A phenylalanine on one strand of the target, a PF08786 domain protein from Leptospiraceae, lay at the centre of the site, between a hydrophobic patch and a polar, acidic loop. The binder was an 89-residue minibinder.

Target sequence: MSKTPEYKLYKSPNGWYSMVIPAHWVHMVIEGIPAFFEENGSGALQVYAFENKSEDYDLREELERYLKTHEIDFDEDKIAAFDNEEGSKIMACEFMKEDRFWMVYMIANRKRMILLTYNSDETPHNYLVNELTTVISSIRFS

Starting binder sequence: MRKPVAIATLTSSKGNEFTFNFYRNEDGSLELEIEVDDPDFDVNDPEDREELIETLRRLKKAIRRAPTKLEGFKEQALELVEEVIKELQ

A model of the two together, with the target as the first chain:
């Protein structure tokens, strides 16, 4: 087993969520969108936070709409759906588009939703899949 | 003061946190502002200067990797960072 990296706590600037990020990953914010990545890697994680003032998020609807904008058919057999320990709903899928790998997670707690996208030149190696899983599992709404 | 178009945060090999703020001027050029969390940091100290140079080289790698469609940013930022490195050497 490869050595487990050290993680550090990331708190979103608006205070809406927190998560852990491998300490060796670079953190950049470009036009208000935080990105996290290995400086020598092939992809990047981007994080978007949303609030819906009128109604709770429906993750199935949100994911289907997102996939449609990428011309990806919604296939329930290829979608992971579960709740975390806080009761936040999570939906996830992965796909290939234009020779790039995409991993998409949507996490919602009522009127707040986080969209995480990982996009890379190649399918992530197992160590990176483990790191991404750790990041996503650590997300907590505040 | 204008909002930065990009911010990068890197921790140096000595554990100091550097923040690199990129601003776009009215003429389209970029300006770089550098902050460090060590109040005693002194760019005239050869050790501190080398630490900054090392961190700027890592910043260049990060800029190349950054997922952005901001027009012209990467080319301008890389050129700007290289210019600062040359000035420090």
């Amino acid at each position: 087993m490869s050595k487990t990296p050290e993680y550090k706590l990331y708190k979103s600037p608006n205070g809406w969520y927190s998560m852990v990020i491998p300490a060796h990953w670079v953190h950049m914010v470009i036009e208000g969108i935080p990105a996290f990545f290995e400086e020598n890697g092939s992809g990047a994680l981007q994080v978007y936070a949303f609030e819906n003032k009128s109604e709770d998020y429906d993750l199935r609807e949100e994911l289907e709409r997102y996939l449609k904008t990428h011309e990806i058919d919604f296939d329930e057999d290829k979608i992971a759906a579960f709740d975390n320990e806080e009761g936040s709903k999570i939906m996830a899928c992965e796909f290939m588009k234009e020779d790039r790998f995409w991993m998409v997670y949507m996490i919602a707690n009522r009127k707040r939703m986080i969209l995480l996208t990982y996009n890379s030149d190649e399918t992530p190696h197992n160590y990176l899949v483990n790191e991404l899983t750790t990041v996503i599992s650590s997300i907590r709404f505040s | 003061m204008r909002k930065p178009v990009a911010i990068a945060t890197l921790t140096s090999s000595k554990g100091n946190e550097f923040t690199f703020n990129f601003y776009r001027n009215e003429d389209g050029s970029l300006e770089l502002e550098i902050e460090v969390d060590d109040p005693d940091f002194d760019v005239n100290d050869p050790e501190d200067r080398e630490e900054l140079i090392e961190t700027l080289r890592r910043l260049k790698k990060a800029i190349r990797r950054a997922p952005t469609k901001l027009e012209g940013f990467k080319e301008q930022a890389l050129e700007l960072v290289e210019e600062v490195i040359k000035e420090l050497q």

Every structure here was computed, and every effect on binding is a prediction rather than a measurement.

That phenylalanine, target Phe37, met Ala62 and Arg65 of the binder's first helix and Pro67 of the following loop. The binder's first strand paired with the backbone of target His27, Val29 and Glu31, while its Arg58 and Lys61 reached target Glu39 and Asn40. Each trial made substitutions in the reference, the best binder so far, initially the starting design.

## Trial 1: strand and loop

Ile7Thr + Leu70Pro left predicted binding about unchanged, and the starting design remained the reference. Binder Thr7 kept isoleucine's backbone hydrogen bond to target Val29, a bond that needs no particular side chain. In the binder's loop, Pro70 touched target Ile30 as well as Glu31, but binder Ala62 lost target Val26, and Arg65 lost some contact with the target's loop.

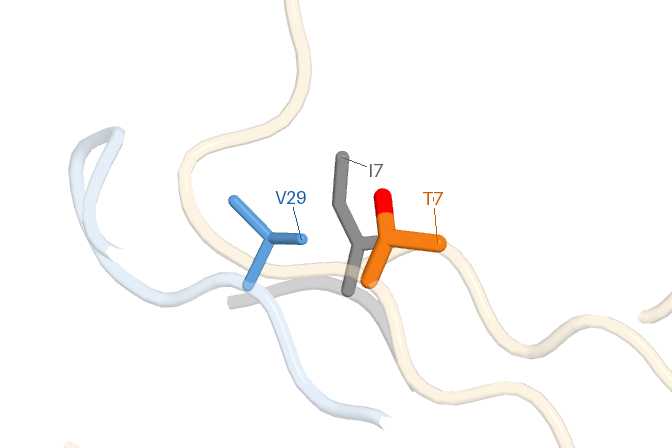
Ile7Thr beside target Val29, with the old side chain gray, the new one orange and target residues blue. Only one of the repeated predictions is pictured each time, with dashes for its possible hydrogen bonds; the text follows the consensus of the predictions, so the two can differ.

## Trial 2: helix end and loop

Arg65Tyr + Leu70Asn was expected neither to help nor to hurt, and was not kept. Binder Arg65 had hydrogen-bonded to the backbone of target Glu38, Glu39, Gly41 and Gly43; tyrosine retained only the contact with Phe37. Binder Asn70 hydrogen-bonded to target Glu31, where leucine had simply rested. That bond or the aromatic contact may have compensated for arginine's lost network.

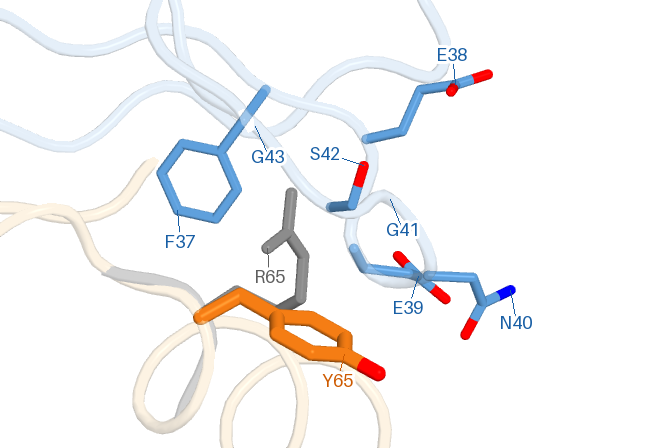
Arg65Tyr with target Phe37 and the stretch from Glu38 to Gly43.

## Trial 3: positions 65 and 68

Arg65Lys + Thr68Phe gave a predicted loss and was dropped. The binder could not be placed reliably, so there were no new contacts to read. Lysine offers fewer hydrogen-bond donors than arginine, and phenylalanine may have been too bulky where binder Thr68 had met target Ile30, but both explanations were conjecture.

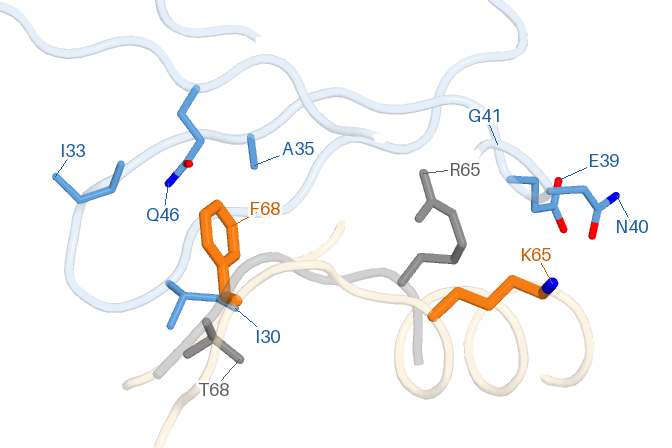
Arg65Lys + Thr68Phe near target Ile30, Ala35, Glu39, Asn40 and Gln46.

## Trial 4: first and third strands

Val5Leu + Glu31Asp brought a large predicted gain and became the reference. Binder Leu5 made the same backbone hydrogen bond to target Glu31 as valine had. The binder's own residue 31, on its third strand, had no steady target contact before or after. These contacts did not explain the gain, and neither substitution could be credited alone.

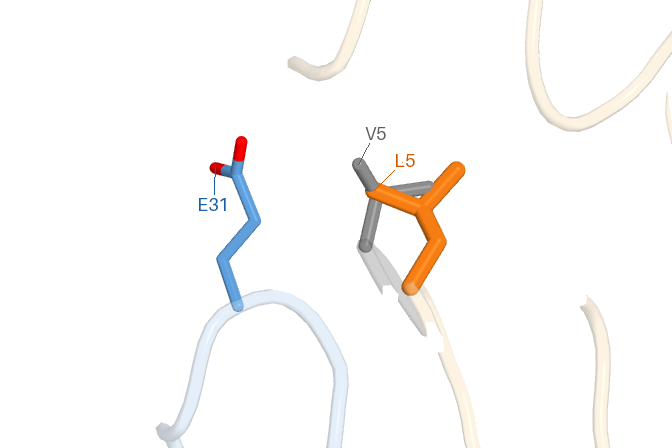
Val5Leu next to target Glu31.

## Trial 5: the helix's basic residues

Arg58Lys + Lys61Asn was expected to hurt, so the reference stood. Binder Lys58 still touched target Glu39 but lacked arginine's salt bridge, while Asn61 preserved lysine's contact with Glu39 and hydrogen bond to target Asn40. The missing bridge was a plausible cause: arginine's longer, forked side chain can engage a carboxylate that lysine misses.

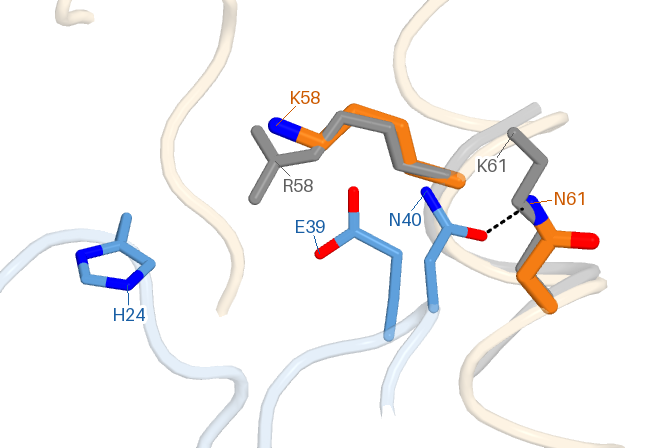
Arg58Lys + Lys61Asn with target His24, Glu39 and Asn40.

## Trial 6: strand and helix

A large predicted loss followed Thr9His + Ile63Trp, which was discarded. Binder His9 kept the backbone bond to target His27 and also leaned against it, and Trp63 reached target Met28, which isoleucine had only grazed. However, binder Leu10 left target Val26, and the reference's salt bridge from binder Glu17 to target Lys8 disappeared. The added bulk may have disturbed the neighbouring fit.

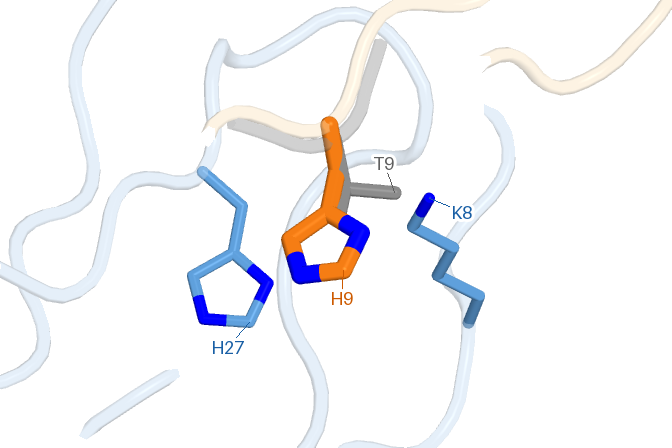
Thr9His near target Lys8 and His27.

## Trial 7: first and second strands

Ala8Pro + Phe18Tyr came out as a predicted loss and was set aside. Binder Pro8 lay against target Met28 as alanine had, and residue 18 made no steady target contact in either form. Binder Lys61 lost contact with target Glu39. The contacts explained little, though proline, with its restricted backbone and missing amide hydrogen, generally suits a paired strand poorly.

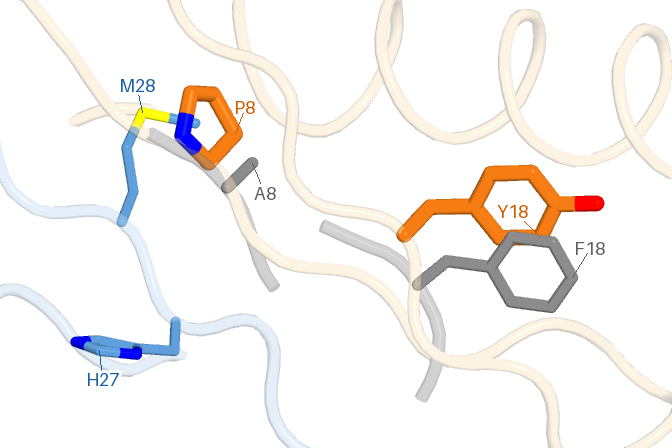
Ala8Pro + Phe18Tyr, shown with target His27 and Met28.

## Trial 8: along the first strand

Leu5Met + Leu10Trp was expected to hurt greatly and was not adopted. Binder Met5 retained the backbone bond to target Glu31, and Trp10 took over leucine's contact with target Val26. Elsewhere, binder Ala66 parted from target Met28. So small a change hardly accounted for the result, although tryptophan might have crowded a space sized for leucine.

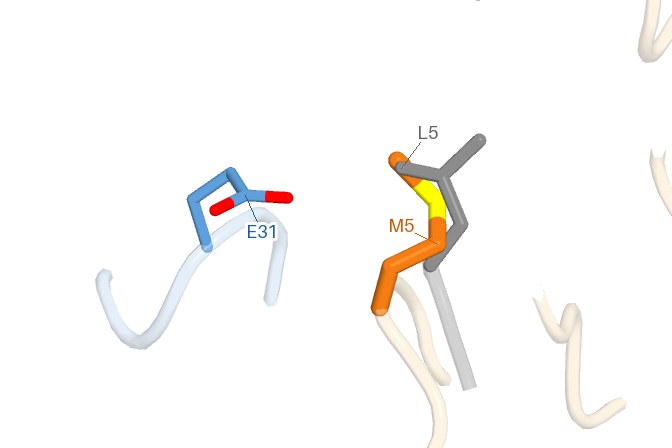
Leu5Met alongside target Glu31.

## Trial 9: positions 8 and 58

With Ala8Ser + Arg58Gln came a large predicted loss, leaving the reference in place. Binder Ser8 put a hydroxyl by hydrophobic target Met28, and neutral Gln58 scarcely reached target Glu39, whose salt bridge passed to binder Lys61. The binder also lost Thr9's backbone bond to target His27, Glu17's bridge to target Lys8 and Ala62's contact with target Val26, suggesting a broadly loosened interface.

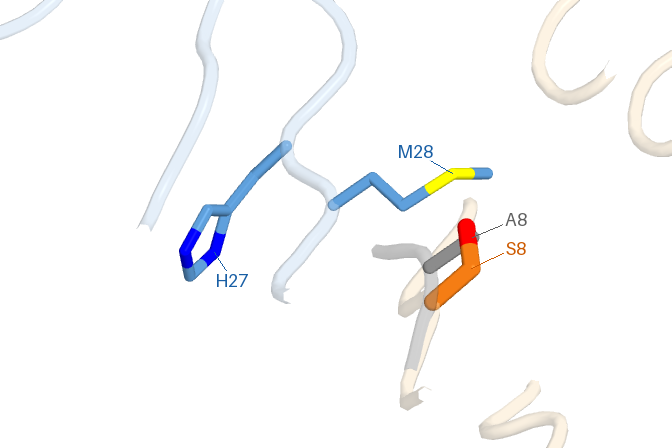
Ala8Ser beside target His27 and Met28.

## Trial 10: positions 7 and 21

Ile7Thr + Asn21Phe produced a predicted gain and was carried forward as the reference. Binder Thr7 preserved the backbone bond to target Val29, and residue 21, on the second strand, had no steady target contact as asparagine or phenylalanine. The contacts offered no explanation. Phenylalanine favors strands and might have steadied the binder's sheet, but it was never tested alone, and Ile7Thr had earlier appeared only in a different pairing.

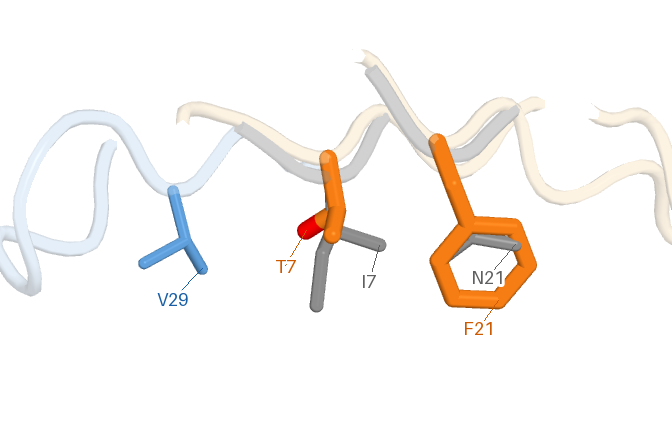
Ile7Thr + Asn21Phe, shown with target Val29.

## Trial 11: helix and adjoining loop

Lys61Pro + Ala66Val made no appreciable predicted difference, and the reference stayed. Binder Pro61 gave up lysine's contacts with target Glu39 and Asn40, whereas Val66 extended alanine's contact with target Met28 to Ile30, Ala35 and Phe37. Binder Pro67 gained a hydrogen bond to target Gln46, but the bonds from binder Thr11 and Glu17 to target Lys8 vanished. Fuller hydrophobic packing may have offset the polar losses.

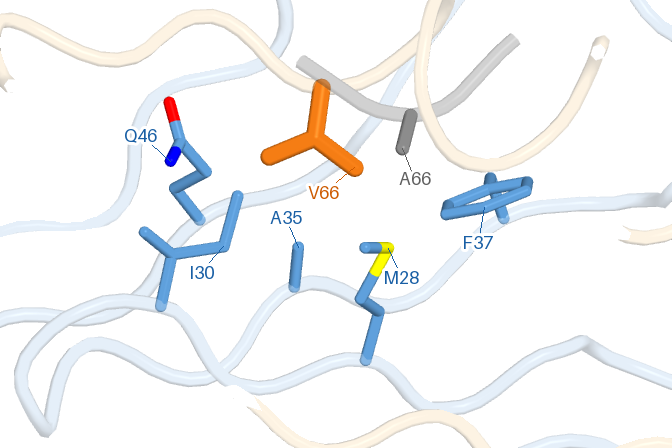
Ala66Val among target Met28, Ile30, Ala35, Phe37 and Gln46.

## Trial 12: first and second helices

For Arg65Lys + Phe73Tyr the outcome was a large predicted loss, and the pair was dropped. Binder Lys65 still touched target Phe37 and Glu39 and bonded to the Gly41 backbone, but no longer lay against Asn40 and Gly41. Binder Tyr73 brushed target Met28 and Ile30, where phenylalanine had brushed only Ile30. Poorer coverage of the loop, or a hydroxyl in hydrophobic surroundings, could have been responsible.

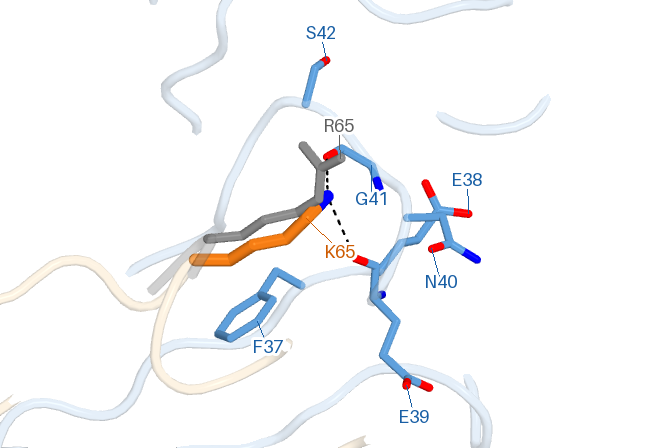
Arg65Lys with target Phe37 and the stretch from Glu38 to Ser42.

## Trial 13: positions 61 and 63

Lys61Ile + Ile63Arg was expected to hurt substantially and went no further. The binder shifted: its Ile61 met target Phe37 instead of Glu39 and Asn40, and its Arg63 formed a salt bridge to target Glu31, where isoleucine had skimmed Met28. The strand pairing slipped, with binder Thr7 now bonding to target Glu31 and Thr9 to Val29. The new bridge apparently did not make up for the altered register.

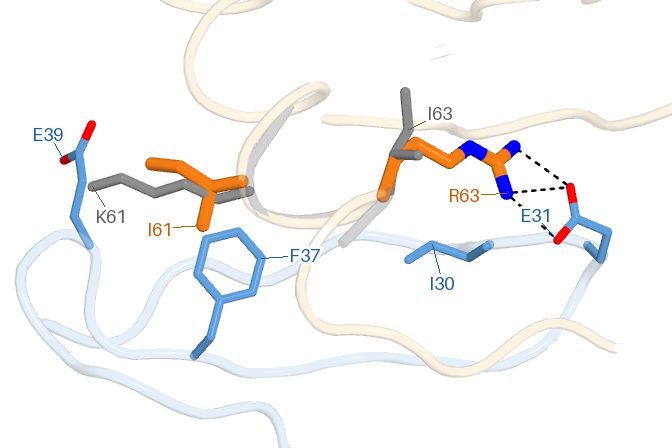
Lys61Ile + Ile63Arg with target Ile30, Glu31, Phe37 and Glu39, the old binder overlaid on the new pose.

## Trial 14: the first strand's alanines

Ala6Glu + Ala8Glu led to a large predicted loss and was not retained. No dependable binding arrangement emerged. The binder's alanines had faced target Ile30 and Met28, so the glutamates probably demanded room and water at a close, hydrophobic contact. Repulsion from nearby target Glu31 may have added to the cost.

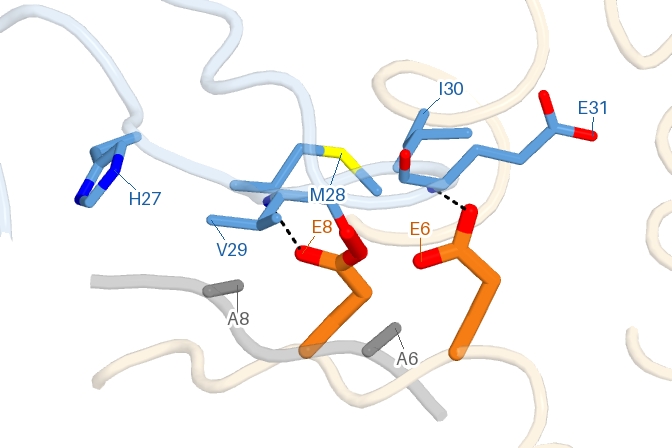
Ala6Glu + Ala8Glu opposite the target segment from His27 to Glu31.

## Trial 15: the helix's arginines

A predicted loss accompanied Arg58Asn + Arg65Ile, and the reference held. Binder Asn58 touched target Glu39 without a salt bridge. Ile65 still covered target Phe37 and part of the loop but could not replace arginine's hydrogen bond to Gly41, and binder Thr11 lost its bond to target Lys8. Removing positive charge beside an acidic loop was a likely contributor.

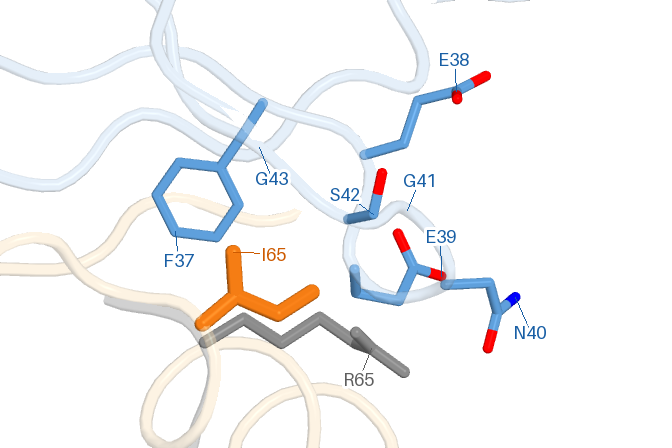
Arg65Ile near target Phe37 and the stretch from Glu38 to Gly43.

## Trial 16: positions 17 and 62

Glu17Leu + Ala62Gly registered a large predicted loss and was discarded. Binder Leu17 could not form glutamate's salt bridge and hardly reached target Lys8. Binder Ala62 had nestled against target Val26 and Phe37, whereas glycine made only glancing contacts. Losing that methyl group may have left a gap and weakened the helix, though its effect could not be separated from the lost bridge.

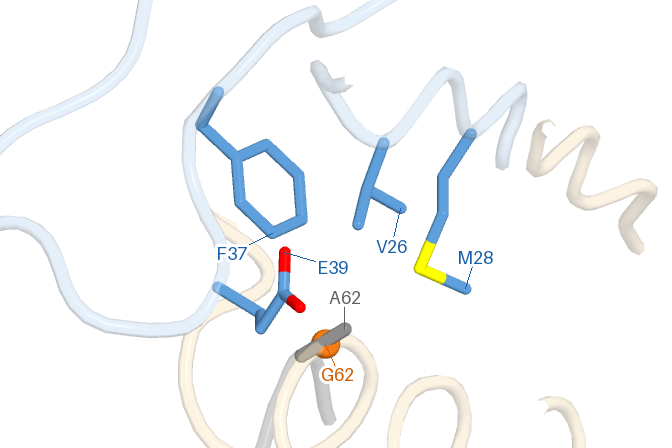
Ala62Gly among target Val26, Met28, Phe37 and Glu39.

## Trial 17: positions 62 and 66

Ala62Tyr + Ala66Met was expected to hurt severely, and the reference was unchanged. The binder's position on the target became uncertain. Its Ala62 had fitted against target Val26 and Phe37, and its Ala66 against Met28, so larger side chains plausibly crowded this patch. Valine had been accommodated at 66, but that did not establish room for methionine.

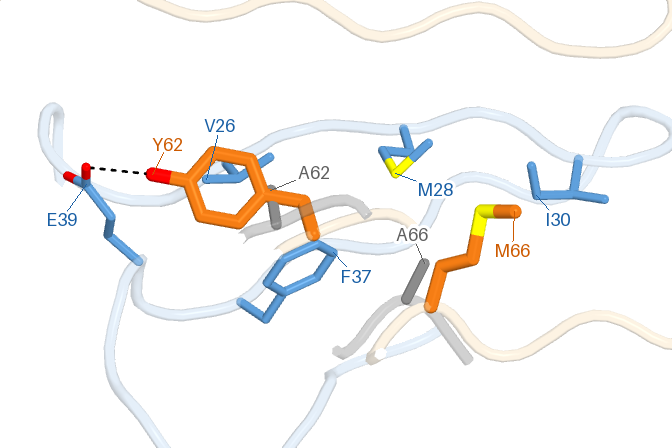
Ala62Tyr + Ala66Met near target Val26, Met28, Ile30, Phe37 and Glu39.

## The resulting design

The best design came from trial 10 and carried Val5Leu + Ile7Thr + Asn21Phe + Glu31Asp. It showed a large predicted gain over the start, with a confidently modelled interface.

Final binder sequence: MRKPLATATLTSSKGNEFTFFFYRNEDGSLDLEIEVDDPDFDVNDPEDREELIETLRRLKKAIRRAPTKLEGFKEQALELVEEVIKELQ

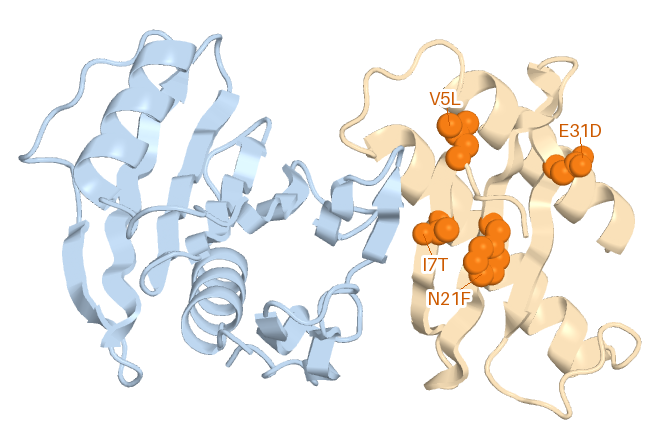
The whole final complex, with the target pale blue, the binder pale orange and side chains that differ from the start as orange spheres.

## What the target wanted

Because substitutions always came in pairs, preferences at single positions remained inferences. The predictions favored a binder strand paired in register, with positions 5, 7 and 9 bonding to the backbone of target Glu31, Val29 and His27. Between them, alanines at 6 and 8 suited target Ile30 and Met28, and Leu10 covered target Val26. The hydrophobic patch around target Phe37 favored compact partners: binder Ala62, alanine or possibly valine at 66, and Pro67.

At the polar edges, the predictions favored binder Arg58 against target Glu39, and binder Thr11 and Glu17 against target Lys8. Binder Arg65 suited the span from target Phe37 to Gly41, although a tyrosine variant held level; positions 61 and 70 also tolerated some change. Both predicted gains included a substitution without steady target contact, so the binder's own sheet deserved attention too.

The predictions disfavored variants with proline, serine or glutamate at binder position 8, glycine or tyrosine at 62, lysine at 65, tryptophan at 10 or 63, any tested replacement of Arg58, or a slipped strand register.